# Mutating an antibody Fv against archaeal initiation factor 1A

The target was archaeal translation initiation factor 1A, or possibly one domain of it. The site combined a helix near the C-terminus with neighbouring loops and a stretch near the N-terminus. All structures and binding outcomes here came from prediction, and none was measured.

Target sequence: MVKKPRVPQQTEFKVRLPNRNENEMFALAIQLMGATQIKAQCEDGKERMCRIKGTMKKKVWIRAGDVLIIRLWDWQKDRADIIWRYFGTQSEHLKRNGYLNNLPV

Starting Fv, numbered sequentially along each chain: VH: QVQLQQSGPELVKPGASVKMSCKASGYTFTDYDMGWVKQRTGQGLEWIGEISIEEGFTYYNEKFKDKATLTADKSSNTAYMQLSSLTSEDSAVYFCARLARGYAFLLEYWGQGTTVTVSS VL: DIELTQSPASLSASVGETVTITCRASGNVNNRLAWYQQKQGKSPQLLVYKASNLADGVPSRFSGSGSGTQYSLKINSLQPEDFGSYYCQHTFSSYLPTFGGGTKLEIK

Initially, the heavy chain met the helix around target His93, Arg96 and Asn97, along with Phe13, Val15 and Tyr99, while the light chain reached target Arg20 and Glu43. Each candidate was built on the reference, the best design up to that point.

## Candidate 1

The heavy-chain Gly102Arg and Tyr103Lys mutations, in CDR-H3, enhanced predicted affinity. Gly102 had made a backbone hydrogen bond with target Arg96, whereas Arg102 only grazed residues 96–98. Lys103 was as peripheral as the tyrosine, and heavy-chain Arg101 stopped packing against Arg96. Separating those like charges may have helped, but the contacts offered no clear explanation. The pair was carried forward as the reference.

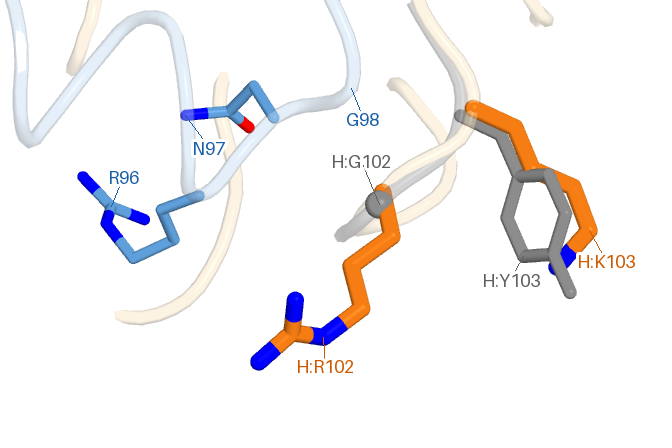
Heavy-chain Gly102Arg and Tyr103Lys near target Arg96, Asn97 and Gly98, with old side chains gray, new ones orange and target residues blue. The close-ups each come from a single predicted structure, whose polar contacts are dashed; the discussion ignores those that don't recur across predictions.

## Candidate 2

The binder bearing heavy-chain Arg102Gly and Lys103Asp fell far below the reference in predicted binding. Light contacts around target Asn97 gave way to a complex that could not be modelled reliably. The starting design had docked with Gly102, so suspicion fell on the negative charge of Asp103.

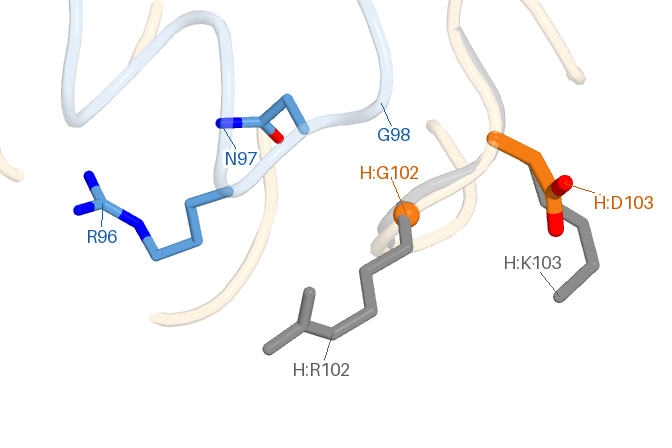
Heavy-chain Arg102Gly and Lys103Asp near target Arg96, Asn97 and Gly98.

## Candidate 3

Given heavy-chain Asp31Pro and light-chain Phe92Tyr, the expected binding was essentially unaltered. Position 31, in CDR-H1, had no consistent contact either way. In CDR-L3, Tyr92 packed against and hydrogen-bonded to target Asn102, which the phenylalanine had only brushed, but light-chain Ser93 lost its bond to target Glu43. These changes may have cancelled, and neither mutation was kept.

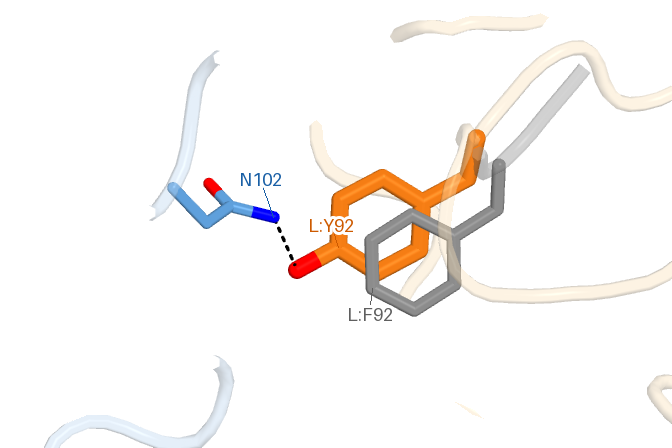
Light-chain Phe92Tyr beside target Asn102.

## Candidate 4

With heavy-chain Asp33Asn and Ser52Leu, the predicted interaction was severely undermined. Asp33 in CDR-H1 and Ser52 in CDR-H2 had both hydrogen-bonded to target His93, and the mutant had no dependable placement. Leucine may have crowded the histidine, although the lost charge at 33 could also have mattered.

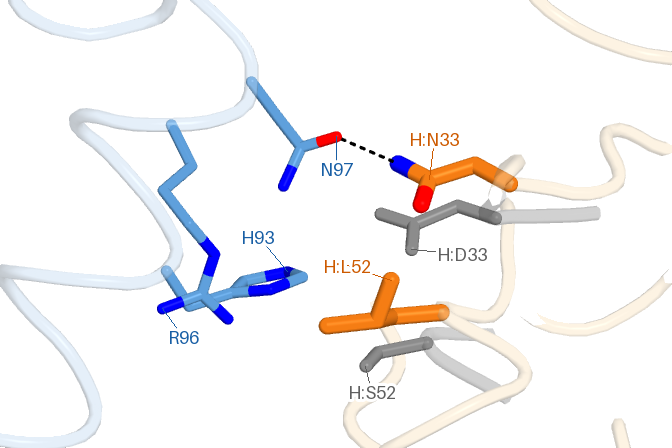
Heavy-chain Asp33Asn and Ser52Leu near target His93, Arg96 and Asn97.

## Candidate 5

When heavy-chain Ser52Tyr and Arg102Lys were introduced, predicted binding weakened sharply. Again no trustworthy pose emerged. Lysine preserved the charge at a marginal contact, whereas tyrosine put a large ring where serine had fitted against target His93. Crowding at 52 would fit both this candidate and the previous one, though neither isolated it.

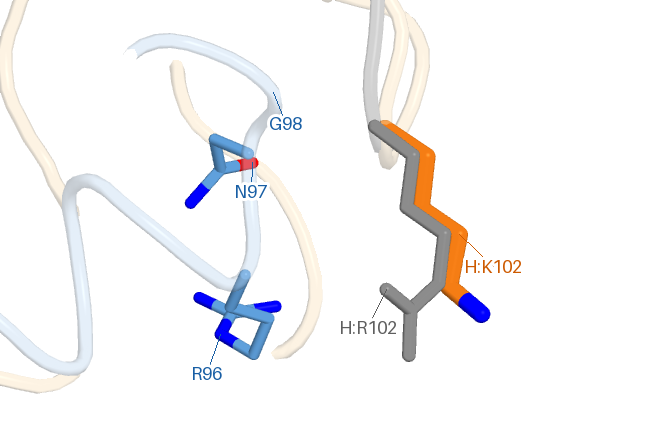
Heavy-chain Arg102Lys near target Arg96, Asn97 and Gly98.

## Candidate 6

For light-chain Ser94Leu, the computed verdict was major impairment. This CDR-L3 serine had hydrogen-bonded to target Glu43, and with leucine the docking became uncertain. A bulkier, nonpolar side chain probably made a poor neighbour for the carboxylate.

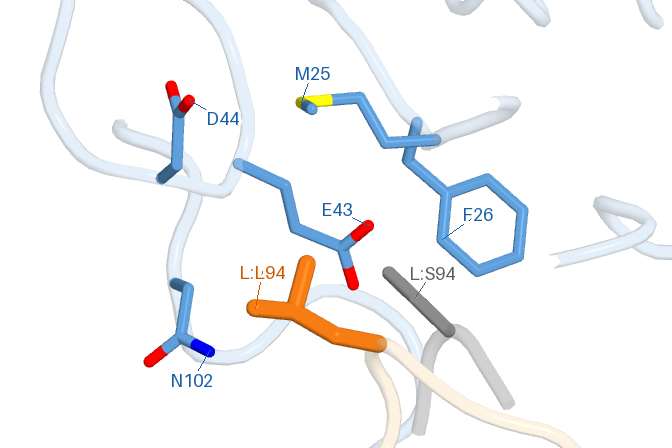
Light-chain Ser94Leu near target Met25, Phe26 and Glu43.

## Candidate 7

The light-chain Ser94Lys mutation greatly reduced predicted affinity. Lysine might in principle have replaced the serine's hydrogen bond with a salt bridge to target Glu43, yet no reliable complex formed. Complementary charge apparently could not make up for a side chain that was too long.

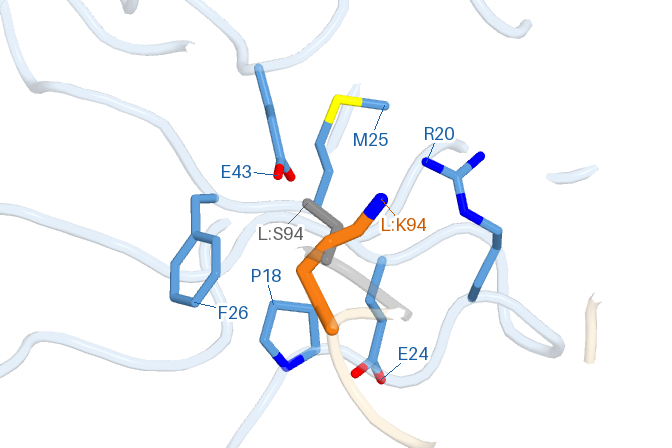
Light-chain Ser94Lys near target Arg20, Phe26 and Glu43.

## Candidate 8

The binder bearing heavy-chain Asp33Glu and light-chain Tyr95Val was predicted to underperform the reference. Glu33 kept the bond to target His93 and reached Asn97, and heavy-chain Tyr59 gained packing against target Tyr99, but heavy-chain Ser52 lost contact with His93. Val95, in CDR-L3, still lay against target Arg20. Either the longer acid or the missing ring could have been responsible.

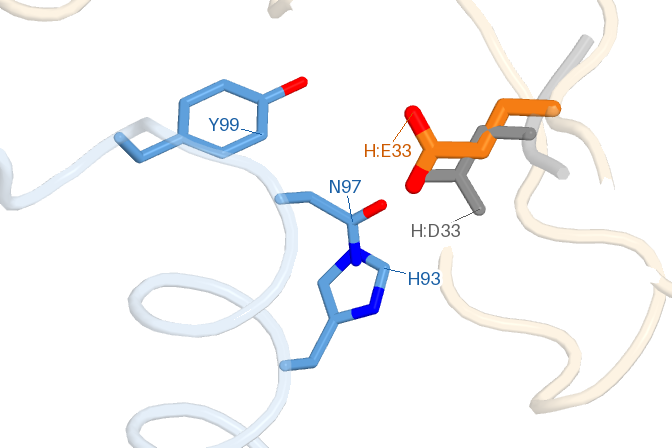
Heavy-chain Asp33Glu near target His93, Asn97 and Tyr99.

## Candidate 9

Given light-chain Gly27Ile, the model expected much the same binding. The CDR-L1 glycine had no persistent contact, and isoleucine merely skimmed target Arg20, probably burying too little surface to matter. Glycine stayed.

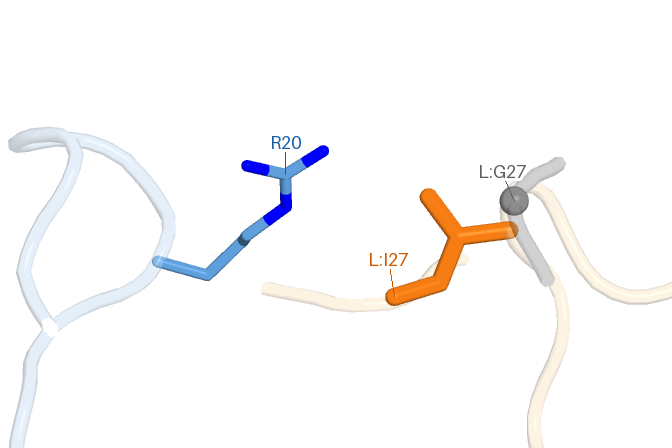
Light-chain Gly27Ile beside target Arg20.

## Candidate 10

Light-chain Tyr95Asn left the predicted interaction largely undisturbed. Asparagine packed against target Arg20, as tyrosine had, and added a hydrogen bond to it, while light-chain Ser94 settled against target Glu43. The polar contact seemed to substitute for the ring without bettering it, so tyrosine was retained.

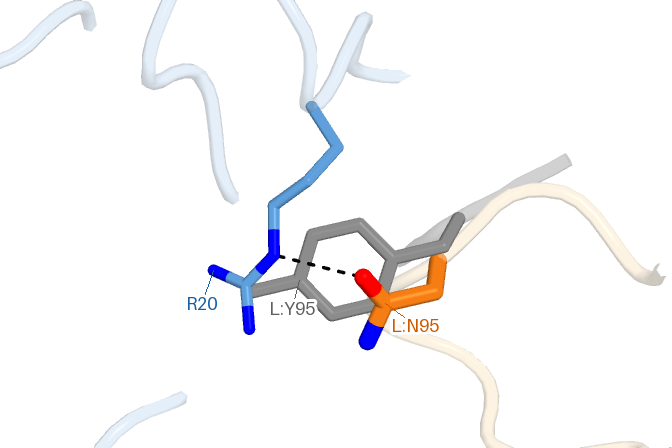
Light-chain Tyr95Asn beside target Arg20.

## Candidate 11

When heavy-chain Thr58Val was introduced, predicted binding stayed about the same. This CDR-H2 residue paired through its backbone with target Phe13 and Val15. The similarly shaped valine preserved that pairing and added packing against target Lys14, suggesting that the main chain did the work here. The reference was unchanged.

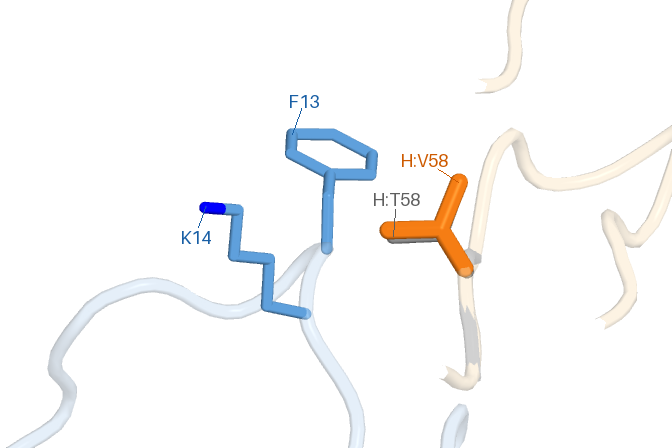
Heavy-chain Thr58Val beside target Phe13 and Lys14.

## Candidate 12

For heavy-chain Tyr59Ile, the computed verdict was improvement. In CDR-H2, Tyr59 had packed against target Val15, Leu17, His93 and Leu94 and hydrogen-bonded to His93. Isoleucine kept only the Val15 and Leu17 packing. Heavy-chain Asp33 and Ser52 also released His93, which bonded instead to heavy-chain Glu55.

A compact aliphatic side chain plausibly suited that hydrophobic patch better, and the earlier bonds to His93 appeared dispensable. This candidate became the reference.

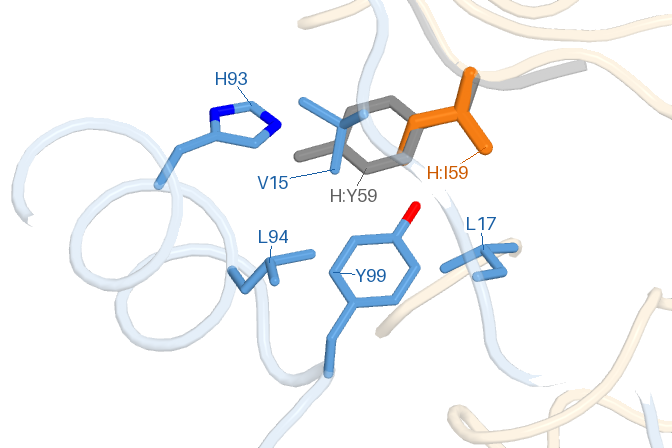
Heavy-chain Tyr59Ile among target Val15, Leu17, His93, Leu94 and Tyr99.

## Candidate 13

The heavy-chain Glu55Gln and Ala104Phe mutations drastically reduced predicted affinity. Glu55 had bonded to target His93 and formed a salt bridge with Arg96. Ala104, in CDR-H3, had made a backbone bond with target Asn97 while resting against Tyr99. The mutant's position could not be established; lost charge, added bulk or both may have been to blame.

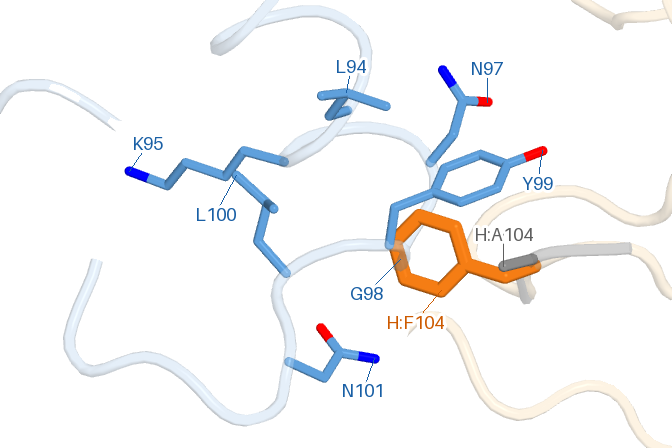
Heavy-chain Ala104Phe, overlaid on the reference pose, near target Leu94, Asn97 and Tyr99.

## Candidate 14

The binder bearing light-chain Ser94Ile was predicted to do far worse than the reference. Serine had been lodged against target Phe26 and Glu43, hydrogen-bonding to the latter, and isoleucine yielded no credible pose. Together with leucine and lysine, this pointed to a tight space suited to a small hydroxyl side chain.

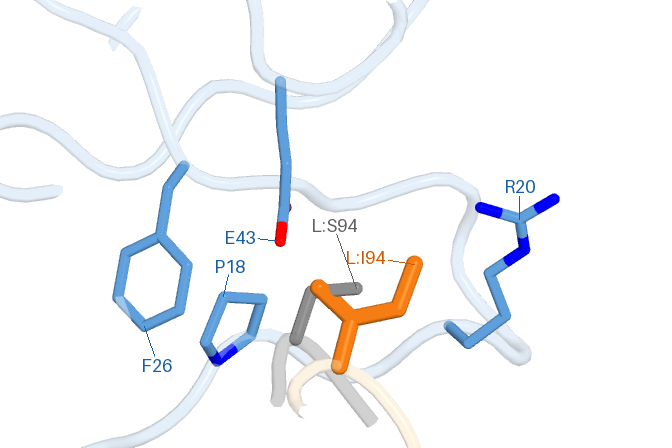
Light-chain Ser94Ile near target Pro18, Arg20, Phe26 and Glu43.

## Candidate 15

Given light-chain Ser93Gly, the model expected improved binding. Ser93 had packed against target Tyr99 and bonded to its backbone, whereas glycine only brushed Leu17 and Tyr99. However, light-chain Tyr95 gained packing against target Pro18 and a hydrogen bond to the Glu24 backbone. Glycine's small size and flexibility may have let CDR-L3 seat better. The mutation was kept.

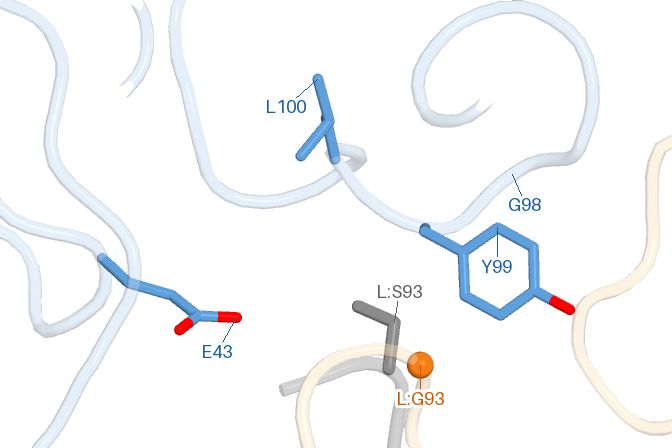
Light-chain Ser93Gly near target Glu43, Gly98, Tyr99 and Leu100.

## The resulting design

Candidate 15 was the best overall, carrying heavy-chain Tyr59Ile, Gly102Arg and Tyr103Lys with light-chain Ser93Gly. Its interface was confidently modelled, and its predicted binding far exceeded that of the starting Fv.

Final sequence: VH: QVQLQQSGPELVKPGASVKMSCKASGYTFTDYDMGWVKQRTGQGLEWIGEISIEEGFTIYNEKFKDKATLTADKSSNTAYMQLSSLTSEDSAVYFCARLARRKAFLLEYWGQGTTVTVSS VL: DIELTQSPASLSASVGETVTITCRASGNVNNRLAWYQQKQGKSPQLLVYKASNLADGVPSRFSGSGSGTQYSLKINSLQPEDFGSYYCQHTFGSYLPTFGGGTKLEIK

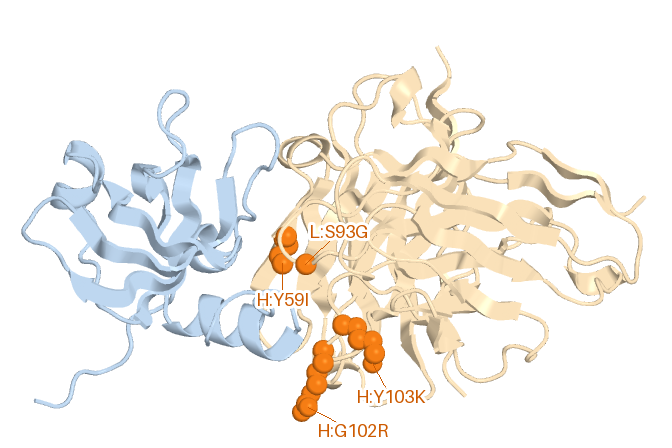
The final complex, with the target pale blue, the binder pale orange and side chains differing from the start as orange spheres.

## What the predictions favored

On the heavy chain, the modelled interface rested on CDR-H2: acidic Glu55 against target His93 and Arg96, aromatic Phe57 between target Phe13, Val15 and the helix, backbone pairing at 58, and aliphatic Ile59 on target Val15 and Leu17. Heavy-chain Glu50 hydrogen-bonded to target Tyr99, while small Ala104 and aromatic Phe105 packed against it. The basic pair at heavy-chain 102 and 103 was favored for reasons that remained unclear.

On the light chain, the predictions favored glycine at 93, serine at 94 facing target Phe26 and Glu43, and tyrosine at 95 against target Arg20, where asparagine had done as well before the later mutations.

The clearest thing to avoid was a larger side chain at light-chain 94. Bulk at heavy-chain 52 or 104, an acid at 103 and loss of the charge at 33 or 55 were also suspect, though each came paired with another mutation. Extra contacts at the rim brought no predicted gain, while smaller side chains at heavy-chain 59 and light-chain 93 did.